Engineer: The target is a cystatin kininogen-type domain of rat T-kininogen 1: VDSPELKEALGHSIAQLNAQHNHIFYFKIDTVKKATSQVVAGVIYVIEFIARETNCSKQSKTELTADCETKHLGQSLNCNANVYMRPWENKVVPTVRCQALDMM

The starting minibinder is: SFDELEALIKELIREYGLDPDFRRISPNSLEIDFEPDSEEDFERYDRMMGEVHKELRRRAEEARRNN

Folding the sequences together gives this model.
Amino acid sequence: VDSPELKEALGHSIAQLNAQHNHIFYFKIDTVKKATSQVVAGVIYVIEFIARETNCSKQSKTELTADCETKHLGQSLNCNANVYMRPWENKVVPTVRCQALDMM
Amino acid sequence: SFDELEALIKELIREYGLDPDFRRISPNSLEIDFEPDSEEDFERYDRMMGEVHKELRRRAEEARRNN
């Protein structure tokens, strides 16, 4: 069974978030609030999700891994991602915008 | 041909038991707007989108052969 496509888009979204901001620890997706798909010459996913800070430091790890756990009282972000996918042409273009949640 | 893609996606939506907002937003663009109410709905939607990706890949491969 192939990997689900939306889960793959989420993976690209969180990787982009972690690459673009300066927080010391990696974030992982906690909750997907909304997902929209647009079928064009490929698929555009528009996803809203909650990301939470994990115990994995960017200084000690080169990537987010499945064994990274969310931190108690760590930071949380509300994020909106746009992921354009044509994986059969090796084209994946994620963009992500996030804002801090006040509830920690 | 895009009419055929639209019809296929409508059938997939019915087959997977989903009720998204589905509409054509331009001659070459469709939108499926879905807010999952449960983990089960999310997983069904994800699998349905896997079938959509397969069809888009098939069409892209056919177009390359017909170049």
């Amino acid at each position: 069974v192939d990997s689900p496509e939306l889960k793959e888009a989420l993976g690209h979204s969180i990787a982009q978030l972690n690459a673009q901001h300066n927080h010391i620890f990696y974030f992982k997706i906690d909750t997907v609030k909304k997902a929209t798909s647009q079928v064009v010459a490929g698929v555009i996913y528009v996803i809203e999700f909650i990301a939470r800070e994990t115990n994995c430091s960017k200084q000690s790890k080169t990537e987010l891994t499945a064994d990274c756990e969310t931190k108690h009282l760590g930071q949380s972000l509300n994020c909106n991602a746009n992921v354009y996918m044509r994986p059969w042409e090796n084209k994946v273009v994620p963009t992500v915008r996030c804002q801090a949640l006040d509830m920690m | 041909s895009f009419d055929e893609l639209e019809a296929l996606i409508k059938e997939l939506i019915r087959e997977y038991g989903l009720d998204p907002d589905f509409r054509r937003i331009s001659p070459n663009s469709l939108e499926i707007d879905f807010e999952p109410d449960s983990e089960e709905d999310f997983e069904r939607y994800d699998r349905m989108m896997g079938e959509v990706h397969k069809e888009l890949r098939r069409r892209a491969e056919e177009a390359r052969r017909n170049n």

Analyst: Every structure and every verdict on binding here is computed, not measured.

Engineer: Do D33R in the binder's second strand and E35Q in the following loop hurt binding?

Analyst: No, predicted binding stays equally poor. Two negative charges go, but neither design docks convincingly, so the start remains the incumbent, our best so far.

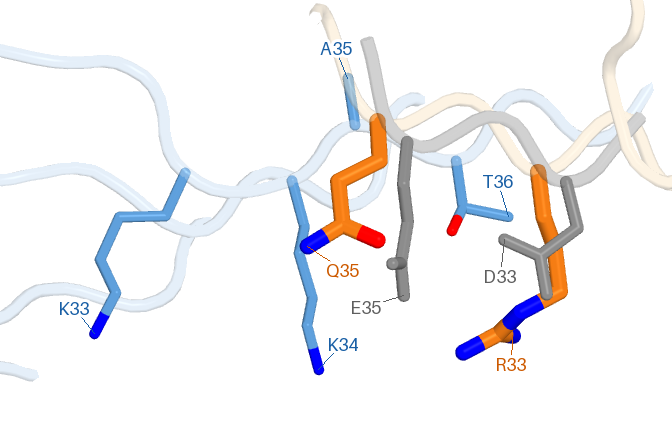
D33R and E35Q (old side chains gray, new orange) with target Lys33 through Thr36 (blue). Only one of the repeated predictions is pictured each time, with dashes for its possible hydrogen bonds; the text follows the consensus of the predictions, so the two can differ.

Engineer: How do I32T in that strand and L56N in the second helix change affinity?

Analyst: They probably leave it just as poor in the model. Two hydrophobic side chains turn polar, and no reliable pose emerges.

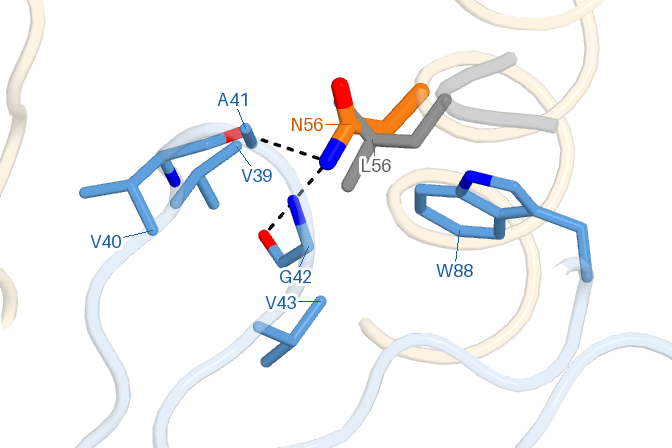
L56N with target Val39 through Val43 and Trp88.

Engineer: Is the variant with E40D and A60L, both in the second helix, stronger than the incumbent?

Analyst: No, it is predicted to be equivalent. A shorter acid and a larger hydrophobe leave the placement uncertain.

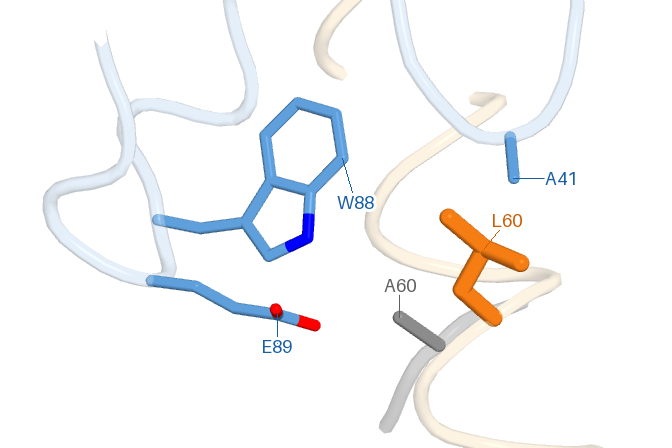
A60L with target Ala41, Trp88 and Glu89.

Engineer: Do L30Y in the strand and Y45S in the second helix hurt binding?

Analyst: No, computed binding is essentially unchanged. Adding one aromatic ring and removing another yields no trustworthy interface.

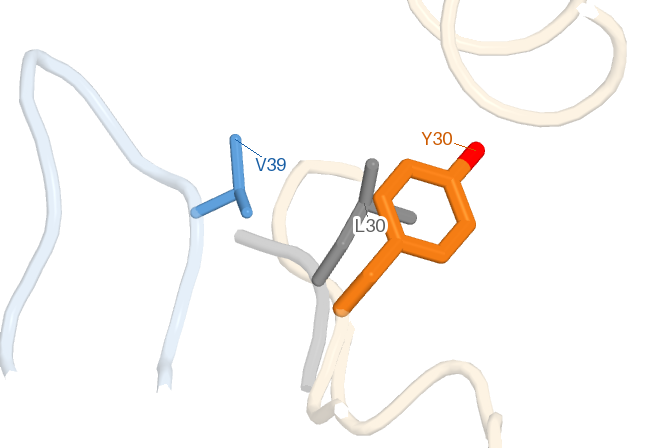
L30Y with target Val39.

Engineer: How do F42R and V52K in that helix change affinity?

Analyst: Expected affinity stays poor. With two hydrophobes swapped for positive charges, docking remains unresolved, and the start is still the incumbent.

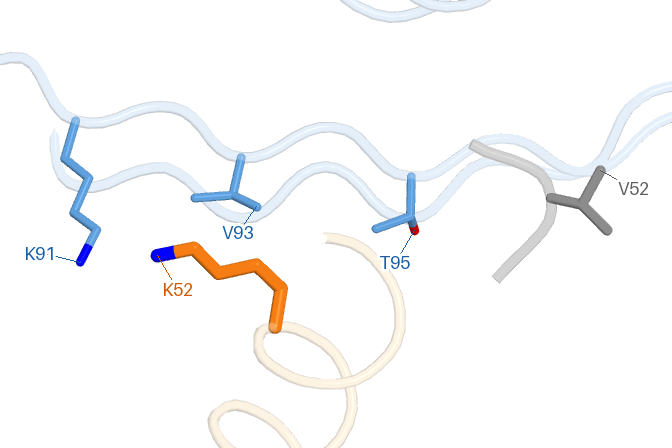
V52K, the old binder overlaid on the new pose, with target Lys91, Val93 and Thr95.

Engineer: Is the D46A variant, altered in the same helix, a stronger binder?

Analyst: Yes, far stronger by prediction, and it becomes the incumbent. A credible pose appears, with binder Ala46 against target Pro4, Leu6 and Lys7. A methyl group plausibly suits this largely nonpolar spot, where aspartate would be costly to bury.

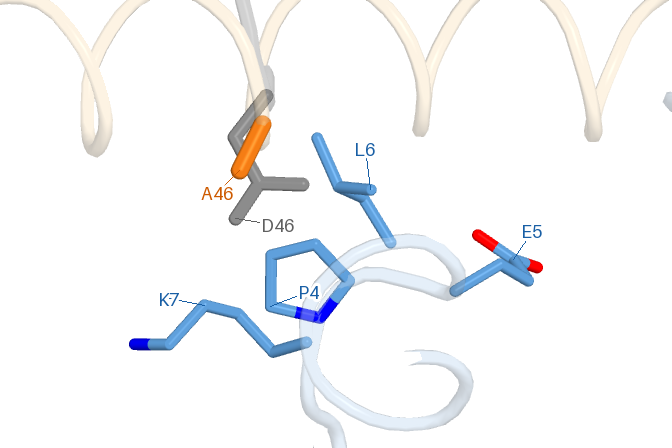
D46A with target Pro4 through Lys7.

Engineer: Does A46F hurt binding?

Analyst: Yes, predicted binding falls sharply. Alanine's fit against those three residues gives way to an uncertain pose, suggesting that the ring is too bulky. Alanine stays.

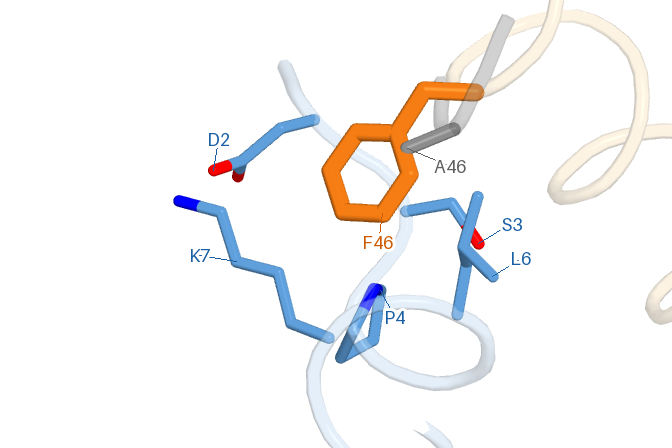
A46F with target Pro4, Leu6 and Lys7.

Engineer: How do the strand replacements E31R and F34L change affinity?

Analyst: Modelled affinity is about the same, so neither is kept. Binder Arg31 still touches target Thr36 but loses glutamate's packing and hydrogen bond with Gln38. Binder Leu34 preserves the hydrogen bond to target Ala35, which uses only backbone atoms.

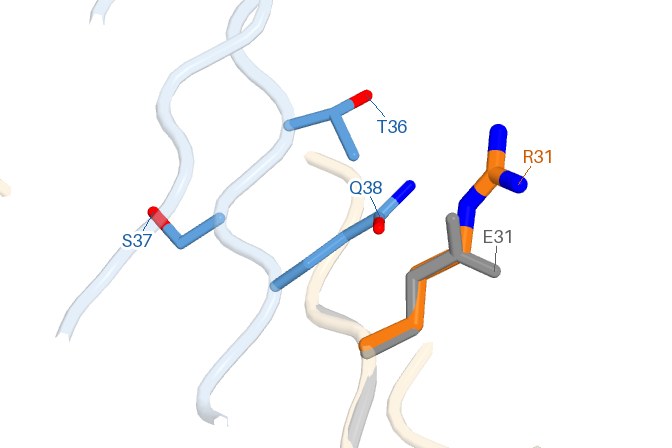
E31R with target Thr36, Ser37 and Gln38.

Engineer: Is the variant combining K10R in the first helix with A46T stronger?

Analyst: No, it is predicted to be weaker and is dropped. Neither side chain at binder position 10 steadily meets the target. Binder Thr46 keeps target Leu6 and hydrogen-bonds to Asp2 and Ser3, but leaves Pro4 and Lys7. Binder Glu43 also loses its salt bridge to target Lys7 and nears the like-charged Asp2. These costs may outweigh a new salt bridge between binder Glu35 and target Lys34.

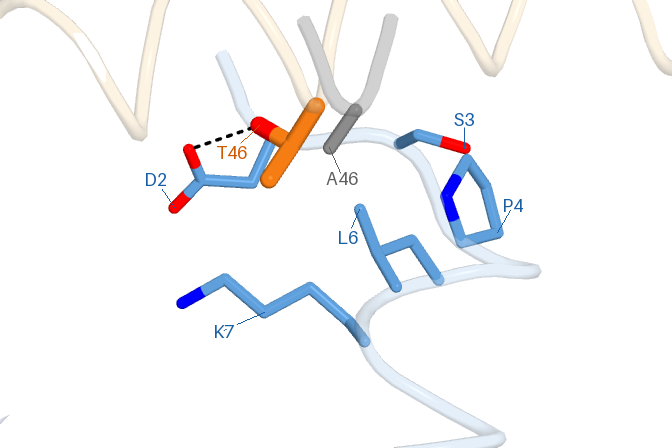
A46T with target Asp2, Ser3, Pro4, Leu6 and Lys7.

Engineer: Do E31R and D33T in the strand hurt binding?

Analyst: No, they help slightly in the prediction, and both join the incumbent. Binder Arg31 and Thr33 keep their predecessors' hydrogen bonds to target Gln38 and Thr36, respectively, while losing packing against those partners. Threonine generally suits strands, but the contacts don't clearly explain the gain, and neither replacement can be credited alone.

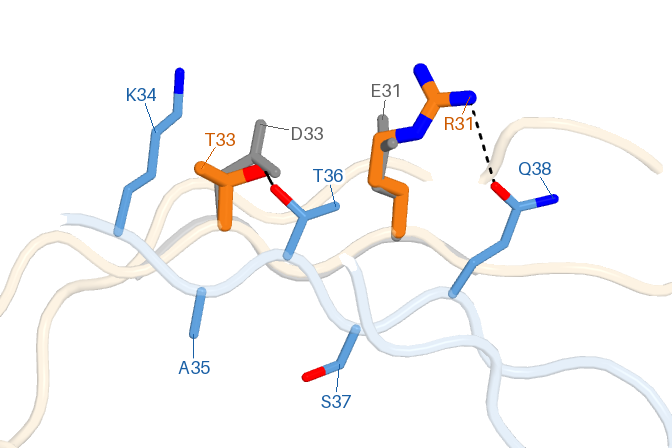
D33T and E31R with target Lys34 through Gln38.

Engineer: How does Y45M in the second helix change affinity?

Analyst: It lowers expected affinity, so tyrosine stays. Methionine still touches target Leu6 and adds Ala35, but loses tyrosine's hydrogen bond to target Ser37. The extra packing apparently cannot make up for the ring and its hydroxyl.

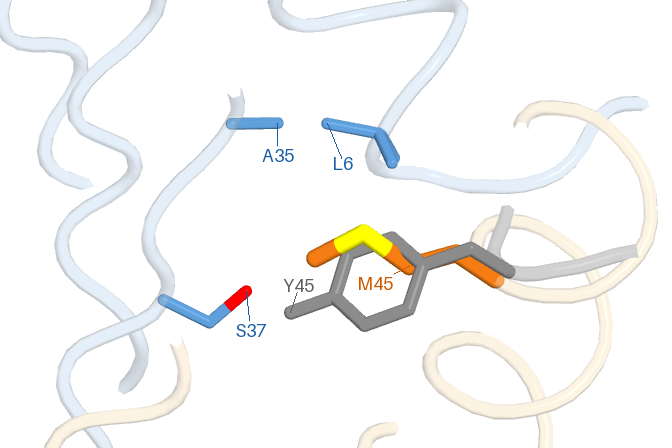
Y45M with target Leu6, Ala35 and Ser37.

Engineer: Is the variant with F34M and Y45N stronger than the incumbent?

Analyst: No, it is computed to be far weaker and is discarded. Binder Phe34 bonds to target Ala35 through the backbone, and binder Tyr45 engages target Leu6 and Ser37, whereas the variant has no dependable pose. Asparagine may be too short and polar, though either replacement could contribute.

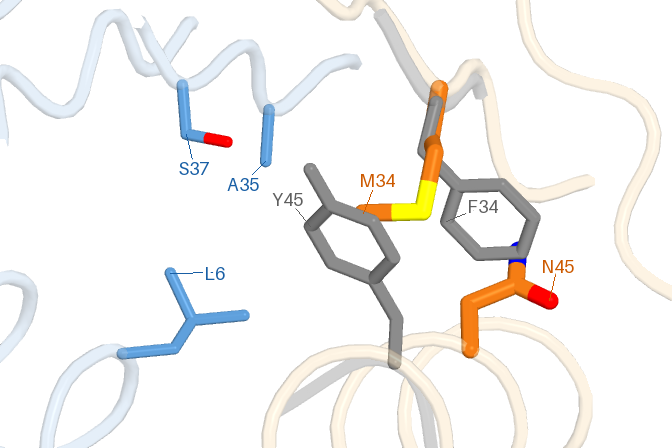
F34M and Y45N with target Leu6, Ala35 and Ser37.

Engineer: Do L56K and A60Y, late in the second helix, hurt binding?

Analyst: No, predicted binding improves greatly, and both are carried forward. Binder Lys56 retains leucine's contacts with target Val39, Gly42 and Trp88 and adds hydrogen bonds to the backbone of Val40 and Ala41. Binder Tyr60 touches target Trp88, as alanine does, and also reaches Glu89. Lysine's amine may satisfy exposed loop carbonyls while tyrosine covers more surface, but their shares cannot be separated.

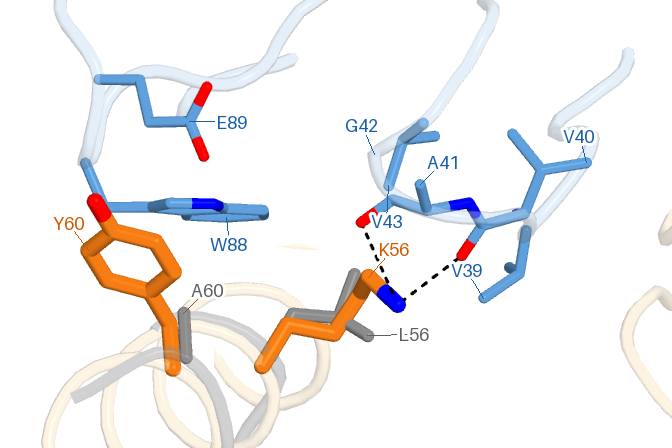
L56K and A60Y with target Val39 through Val43, Trp88 and Glu89.

Engineer: How do F34L and A46I change affinity?

Analyst: They lower modelled affinity slightly, so the incumbent stands. Binder Leu34 keeps the backbone bond to target Ala35, and binder Ile46 touches the same residues as alanine. However, binder Pro36 and Glu43 lose packing against target Val32 and Lys7, respectively. Isoleucine's bulk might nudge the helix, but its effect isn't isolated.

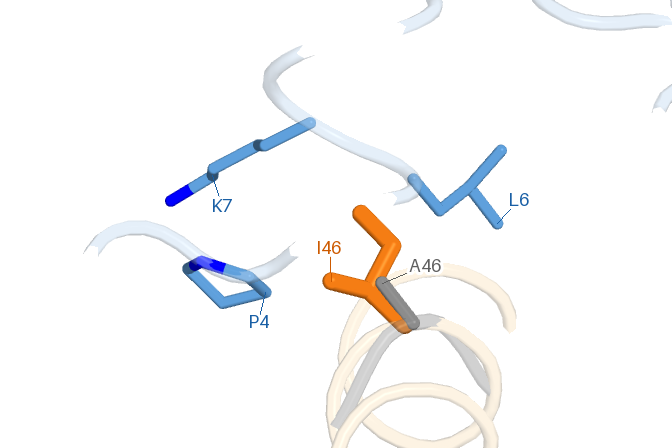
A46I with target Pro4, Leu6 and Lys7.

Engineer: Is the variant with H53L and K56F in the second helix stronger?

Analyst: No, it is predicted to be far weaker. Binder Leu53 keeps target Glu5 and Val43 but loses histidine's contacts with target Pro87 and Tyr45, including the hydrogen bond to that tyrosine. Binder Phe56 keeps target Val39 and Trp88 but loses Gly42 and the bonds to the loop backbone. Together, they suggest that hydrophobic packing alone is insufficient here.

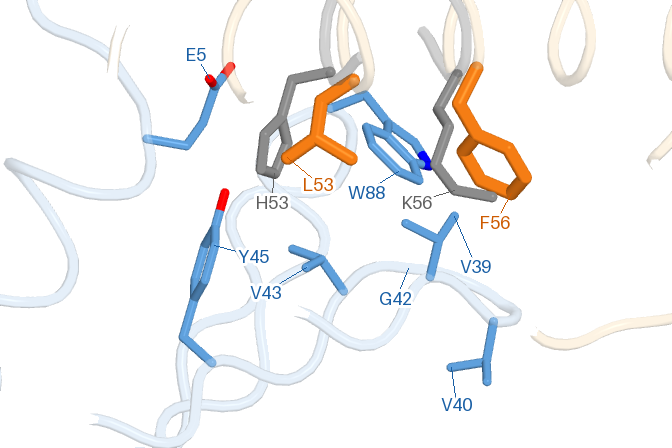
K56F and H53L with target Glu5, Val39, Val43, Tyr45 and Trp88.

Engineer: Which design is best overall?

Analyst: The one carrying E31R, D33T, D46A, L56K and A60Y, predicted to bind far better than the start: SFDELEALIKELIREYGLDPDFRRISPNSLRITFEPDSEEDFERYARMMGEVHKEKRRRYEEARRNN

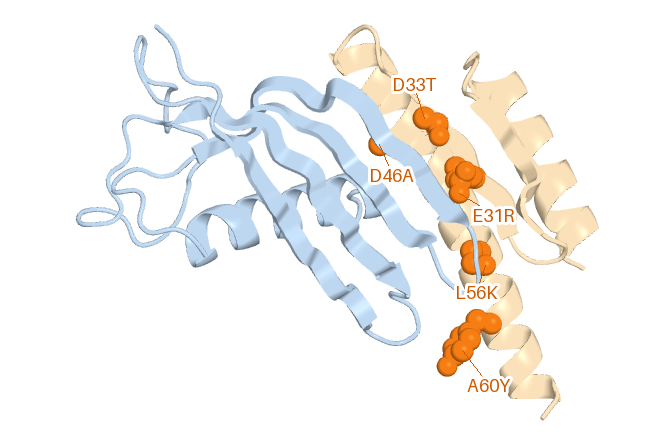
The final complex, target pale blue and binder pale orange, with side chains changed from the start as orange spheres.

Engineer: What does this target want from a binder?

Analyst: The predictions favor a strand and a helix working together. Binder Leu30, Ile32 and Phe34 pair backbone to backbone with target Val39, Ser37 and Ala35, while binder positions 31 and 33 tolerate some polar substitution.

Against the target's helix, they favor a hydrophobic Phe42, an acidic Glu43 opposite target Lys7, and a small, nonpolar Ala46. Three other binder residues combine packing with hydrogen bonds: Tyr45 bonds to target Ser37, His53 to target Tyr45, and Lys56 to the target's loop backbone. The binder's aromatic Tyr60 rests against target Trp88.

They disfavor aspartate or a bulky ring at binder position 46 and, less certainly, threonine or isoleucine there. They also argue against trading hydrogen bonds for plain hydrophobic contact at binder position 45, or at 53 and 56 together.